Substitutions in a nanobody against an MPN domain protein

The surface covered by this nanobody spans helices, strands and loops of an MPN domain-containing protein from Betaproteobacteria. It offers aromatic and aliphatic side chains, along with polar groups and exposed backbone.

The target sequence, which may be one domain of the protein: MAALHLPARLRDRILTLAQKGYPEEVCGLLLGRQEADTVAVCDLHETRNVHPDRTADRFLIEPQDYLGAERAAVERGLQVVGVWHSHPDHPACPSATDLEFAWPGWSYPIVSVNSGVATELRSWRLDGEVFSEEEMFP

The starting nanobody: QVQLVESGGGLVQAGGSLRLSCVVSGSIGNVIYMGWYRQAPGKQRELVAAIYPVGYIEYVDSVKGRFTISKDNAKKTVYLQMNSLKPEDTADYFCNLREYPGGPEDVWGQGTQVTVSS

Predicted starting complex, target first:
Amino acid sequence: MAALHLPARLRDRILTLAQKGYPEEVCGLLLGRQEADTVAVCDLHETRNVHPDRTADRFLIEPQDYLGAERAAVERGLQVVGVWHSHPDHPACPSATDLEFAWPGWSYPIVSVNSGVATELRSWRLDGEVFSEEEMFP
Amino acid sequence: QVQLVESGGGLVQAGGSLRLSCVVSGSIGNVIYMGWYRQAPGKQRELVAAIYPVGYIEYVDSVKGRFTISKDNAKKTVYLQMNSLKPEDTADYFCNLREYPGGPEDVWGQGTQVTVSS
Repeated sequence: MAALHLPARLRDRILTLAQKGYPEEVCGLLLGRQEADTVAVCDLHETRNVHPDRTADRFLIEPQDYLGAERAAVERGLQVVGVWHSHPDHPACPSATDLEFAWPGWSYPIVSVNSGVATELRSWRLDGEVFSEEEMFP
Repeated sequence: QVQLVESGGGLVQAGGSLRLSCVVSGSIGNVIYMGWYRQAPGKQRELVAAIYPVGYIEYVDSVKGRFTISKDNAKKTVYLQMNSLKPEDTADYFCNLREYPGGPEDVWGQGTQVTVSS
């Protein structure tokens, strides 16, 4: 059963970044380890969003930012284990675009930011042909 | 364990098209990339195309504009659409994925032969 271990301090950072970015969609990378069916998040890798068109269901991570995060993770004995992103004024549910670009084994936390206030954080994993919600803890 | 099975190779005339498929089965951990390599007789294996998380895609210069890599999560399949084929594209084509350093380094398929006649 898929689960995400997202320590409270990292969860709070995600909520803060998402609110600070409102009304724009923002995103970042999760660094951690895969431990059986659990993704254990150890740190966030912040990405500077350079995107010409920001919508509720669209985010862009530059390839060089991804590759840099991969290198930083390996140097610490970690790996990139997922991507979080915000949905300004939309539910914390994955879009068809999110599913199309989903990567096997990664966790996808989505934070809904309604009128500048983070109201919901849910996490998803690719499960065969669809996203399935995973449990978050603590 | 992860297994990769390629298909779609064959004989085609120069200027023609082929679509290679790589079906991924088994349990997949965290993956750095999925891609296609090729090896012509007497040559070293070279990267053709790779797809990374977040939609980043690489191509070797010689195939840019002619080949397209794509992924279908529903079918657990990685495709290589090869258009405007040239005799120099003749090679064995191998599907590949690379896991993070804590798992197996690389997983390879058995390959599928592409022959482009002039």

Every structure and binding outcome here is computed, and none is measured. Residues are numbered sequentially along each chain, without an antibody numbering scheme.

At the start, the binder's CDR1 loop lies against target W103 and P104, CDR2 against target I61, P63, Y66 and W106, and CDR3 against target E70 and Q79. All substitutions are in the binder. Each mutant is built on, and compared with, the baseline, meaning the best design so far.

The first mutant is V31I, in CDR1, where valine rests on target W103 and hydrogen-bonds to it through the backbone. The substitution renders the binder about as sticky as before in the prediction, so the baseline stands. Isoleucine makes the same contacts, and its extra carbon apparently adds little.

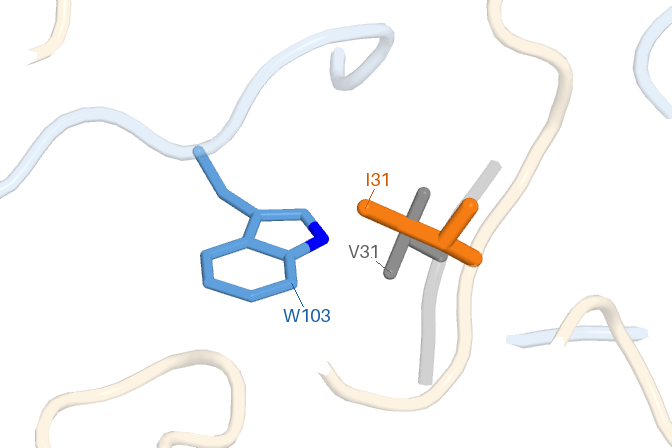
V31I beside target W103, with the old side chain in gray, the new one in orange and the target in blue. Dashes in these pictures mark polar contacts in a single prediction; the text goes by what most predictions agree on, which may be fewer bonds.

The next mutant combines G29Y and V31I in CDR1 with V54L in CDR2. G29 only grazes target P104, V31 rests on target W103, and V54 sits among target I61, Y66 and W106. Together they leave the nanobody a stronger predicted binder, and all three enter the baseline. Y29 reaches target Q34 and A36, I31 keeps valine's contacts, and L54 adds target V83, while framework N73 loses its hydrogen bond to the backbone of target L99. The larger side chains at 29 and 54 plausibly bury more surface, but no single substitution can take the credit.

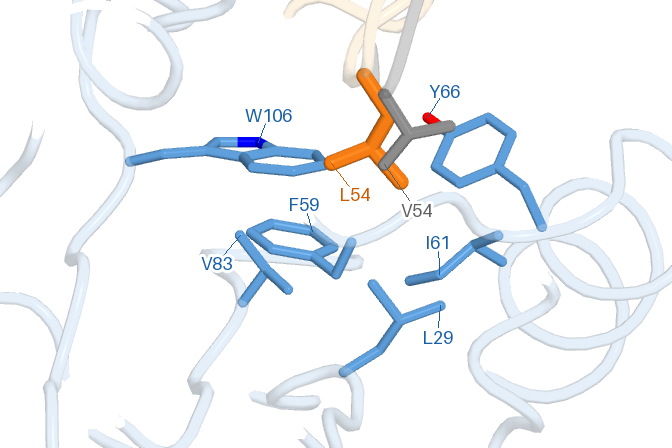
V54L among target L29, F59, I61, Y66, V83 and W106.

P53I replaces a CDR2 proline nestled against target Y66, W103 and W106. Predicted binding moves sharply downward, and proline stays. The mutant cannot be placed reliably on the target, so its contacts are unknown. Proline stacks well on aromatic rings and restrains the backbone, and a branched isoleucine may do neither job here.

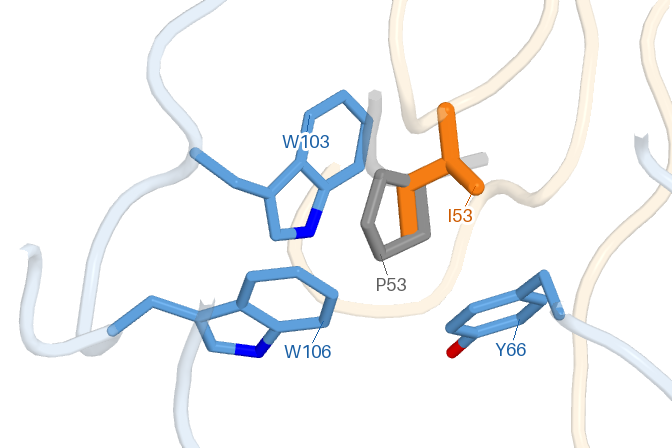
P53I with target Y66, W103 and W106.

Y56R puts a positive charge where a CDR2 tyrosine leans on target P63. The prediction: a worse binder, which is set aside. Arginine only brushes target L67, and binder Y100 loses its packing against target E70 and V74. A flexible, charged chain is probably a poor replacement for a flat ring against proline.

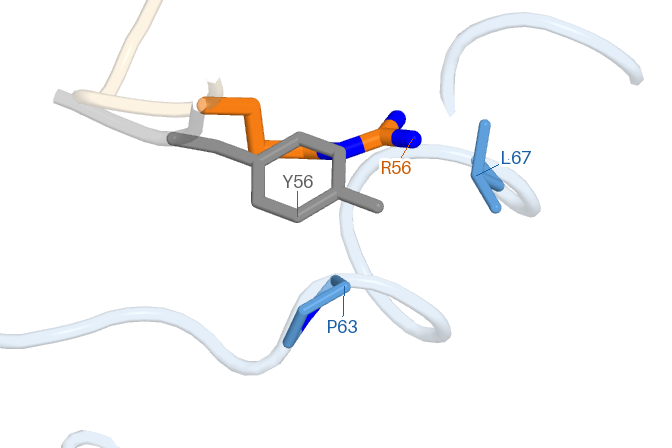
Y56R with target P63 and L67.

Y100W enlarges a CDR3 tyrosine that now lies against target E70, V74 and Q79 and hydrogen-bonds to the backbone of target V80. The substitution is predicted to render the binder less sticky, so tyrosine remains. No dependable bound arrangement emerges. Tryptophan is wider and lacks the hydroxyl, which suggests that being aromatic is not enough at this site.

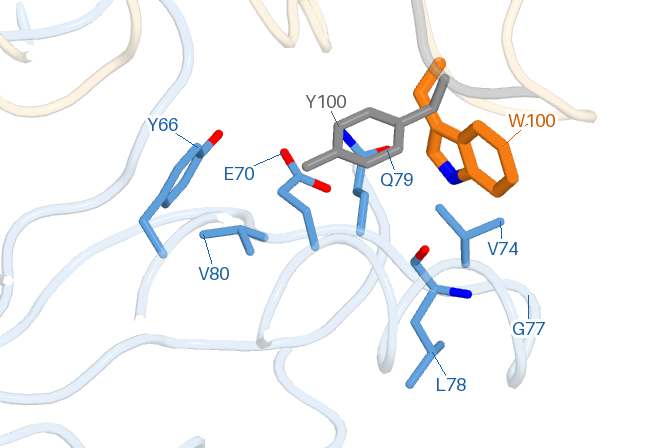
Y100W with target residues including E70, V74, Q79 and V80.

I51F changes a CDR2 isoleucine that has only marginal contact with target W103. It leaves the nanobody a weaker binder in the calculation and is dropped. The mutant's position on the target is uncertain, so contacts cannot explain the loss. The ring might disturb the nanobody's own packing at the base of the loop.

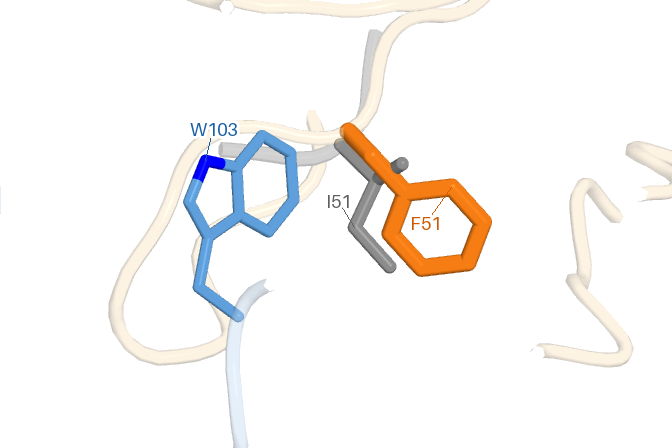
I51F beside target W103.

L54K places lysine where leucine fits among target I61, Y66, V83 and W106. The direction of computed binding is steeply downward, and leucine is retained. There is no trustworthy model of the complex, but a likely cause is the cost of stripping water from a charge to put it in a hydrophobic pocket.

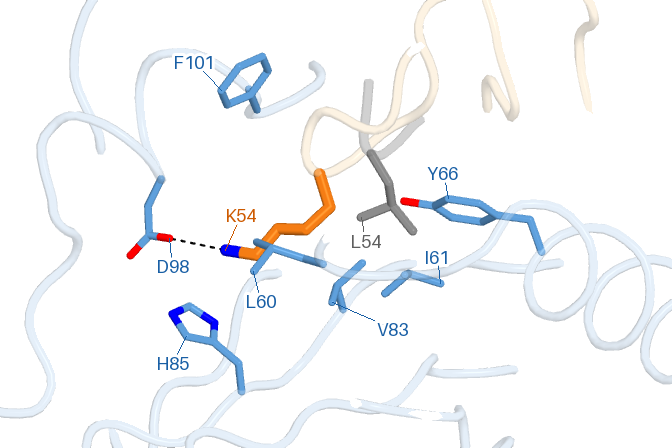
L54K with target residues including I61, Y66, V83, H85 and D98.

Another mutant joins I31F, I32D and L54A. I31 rests on target W103 and bonds to it through the backbone, its CDR1 neighbor I32 skims target Y66, E70 and W103, and L54 occupies the hydrophobic pocket. The modelled result: a far worse binder, and none of the three is kept. Its placement is unresolved. Added bulk at 31, a charge at 32 or a cavity at 54 could each contribute, and their effects cannot be separated.

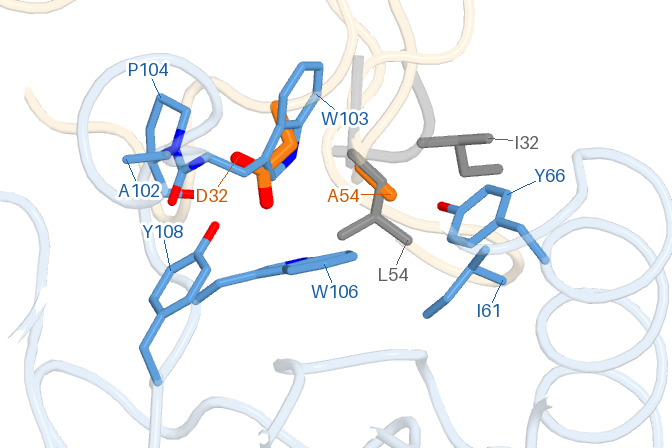
L54A and I32D, laid onto the baseline's pose, with target residues including I61, Y66, W103 and W106.

Y52M replaces a CDR2 tyrosine that, in this baseline, only lightly meets target Y66 and W103. It renders the binder no more or less sticky in the prediction, and the baseline is unchanged. Methionine grazes target W103, while packing is lost between binder I28 and target P104 and between binder Y100 and target E70. The ring at 52 seems to contribute little.

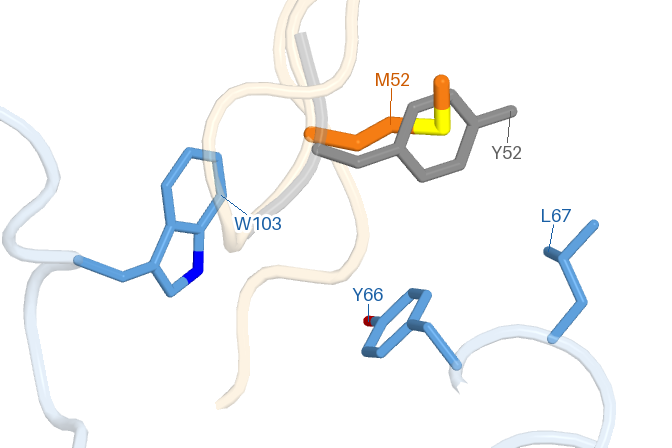
Y52M with target Y66, L67 and W103.

Y56D swaps the tyrosine on target P63 for a short, negatively charged side chain. This leaves a weaker predicted binder, which is not carried forward. No clear binding geometry is found. Since both charges fare poorly here, loss of nonpolar contact is a likelier cause than the sign of the charge.

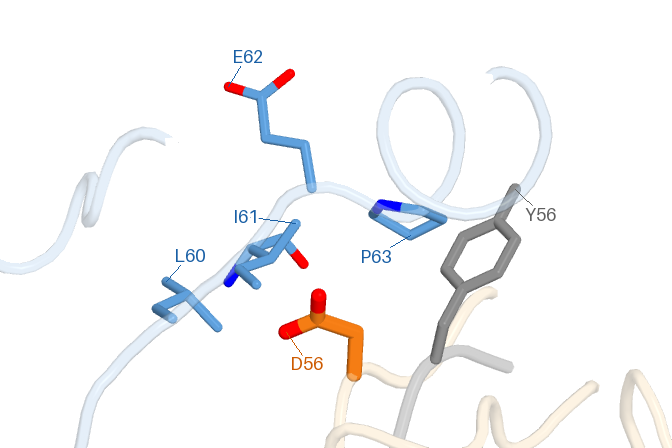
Y56D with target L60, I61, E62 and P63.

Y33S shrinks a CDR1 tyrosine that scarcely reaches target W103. Predicted binding moves strongly upward, and this mutant becomes the baseline. Serine has equally little contact with that tryptophan, and binder N30 loses a hydrogen bond to target Q79, so the contacts do not explain the gain. Removing a bulky ring may let the binder's loops settle more comfortably.

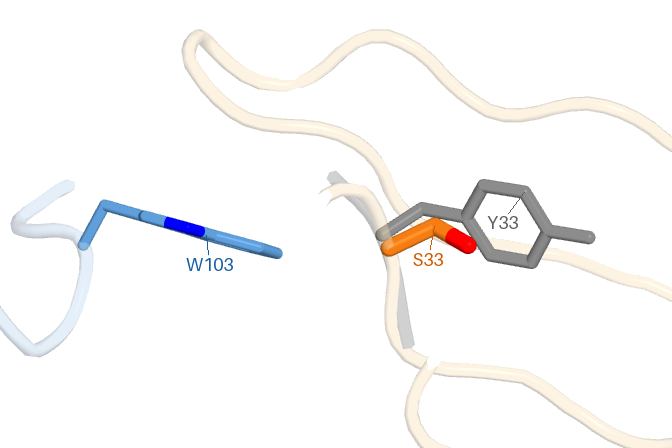
Y33S beside target W103.

I32F introduces a ring next door, where isoleucine lies just within reach of target E70 and W103. The computed outcome: a much worse binder, so isoleucine stays. Phenylalanine presses against target E70. Binder N30 regains its hydrogen bond to target Q79, and binder Y100 gains one to target E70 but loses its packing on target V74. New contacts need not mean a better fit, and the ring may be pushing the neighboring loops out of place.

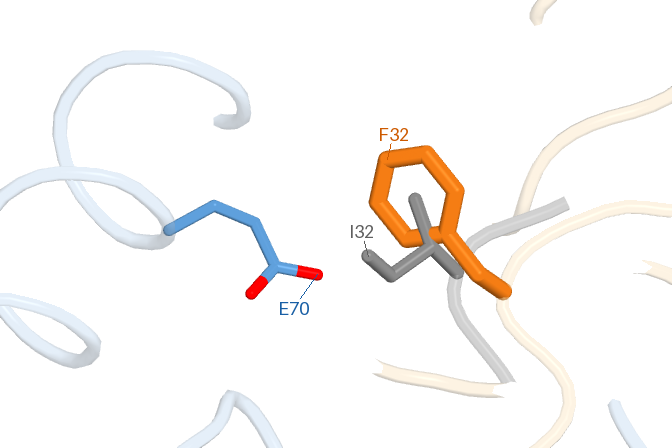
I32F beside target E70.

Y56L exchanges the tyrosine on target P63 for an aliphatic side chain. The binder is expected to be about as sticky as before, and the baseline keeps tyrosine. Leucine holds the contact with target P63 and adds target L67, suggesting that nonpolar surface matters more here than aromaticity.

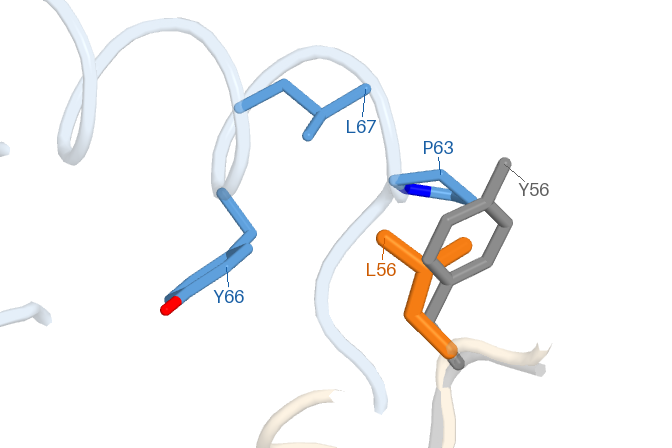
Y56L with target P63, Y66 and L67.

I31T puts a smaller, polar residue where isoleucine lies on target W103 and forms a backbone hydrogen bond with it. The substitution leaves the nanobody a stronger predicted binder and joins the baseline. Threonine keeps the hydrogen bond but gives up the packing, and binder Y100 no longer rests on target E70. Meanwhile, binder N30 gains hydrogen bonds to target Q79, to the backbone of target V80 and, through its own backbone, to target Q34. Threonine is branched like valine and isoleucine, which behaved alike, so its hydroxyl may be what helps the loop seat its neighbor.

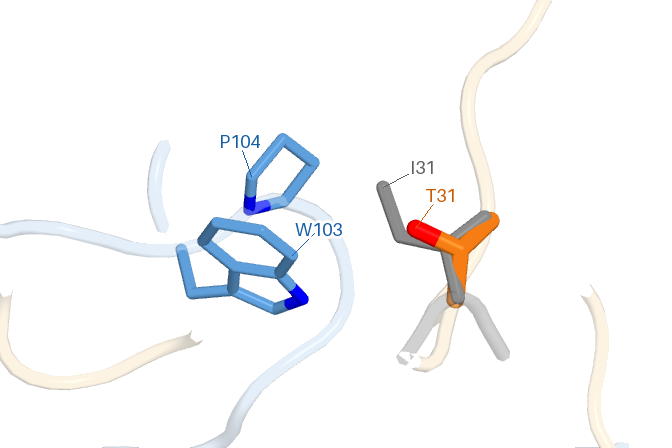
I31T with target W103 and P104.

Y56Q puts a neutral amide in place of tyrosine, which now touches target P63 and Y66 and hydrogen-bonds to the backbone of target I61. The direction of predicted binding is downward, and tyrosine is kept. Glutamine retains only the contact with target P63. As with arginine and aspartate, it probably offers too little nonpolar surface.

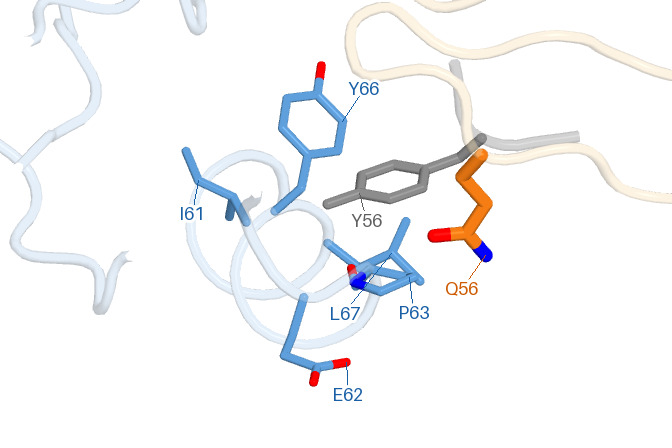
Y56Q with target I61, E62, P63, Y66 and L67.

The best design overall carries G29Y, V31T (by way of isoleucine), Y33S and V54L. It is predicted to bind far better than the starting nanobody, and its interface is modelled with confidence.

Its sequence: QVQLVESGGGLVQAGGSLRLSCVVSGSIYNTISMGWYRQAPGKQRELVAAIYPLGYIEYVDSVKGRFTISKDNAKKTVYLQMNSLKPEDTADYFCNLREYPGGPEDVWGQGTQVTVSS

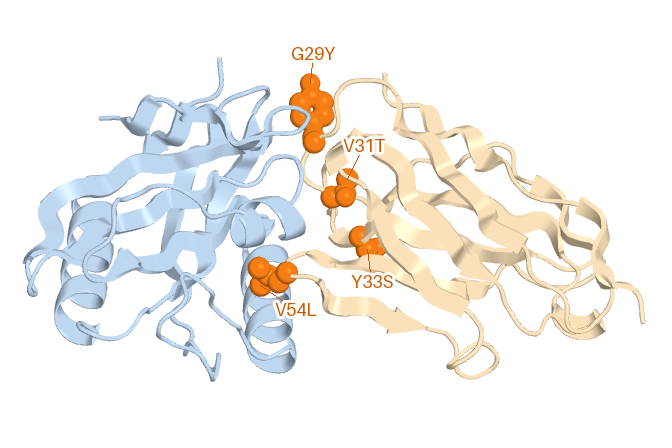
The whole final complex, with the target in pale blue, the binder in pale orange and the side chains that differ from the start as orange spheres.

The predictions favor a binder that covers the target's Y66, W103 and W106 with close-fitting nonpolar side chains. In CDR2, that means proline at 53, an aliphatic residue such as leucine at 54, and tyrosine or leucine at 56 against target P63. In CDR1, they favor small polar residues at 31 and 33, with N30 hydrogen-bonding to target Q34, Q79, V80, W103 and W106. Tyrosine is preferred to tryptophan at 100, where it meets target V74, Q79 and V80. Binder I28, Y29, M34 and P101 and framework K71, N73 and A74 complete the modelled interface, although neither they nor N30 are tested individually.

The predictions disfavor lysine at 54, charged residues or glutamine at 56, isoleucine at 53, and large rings at 32, 33 and 51, where a side chain can matter even though it hardly meets the target.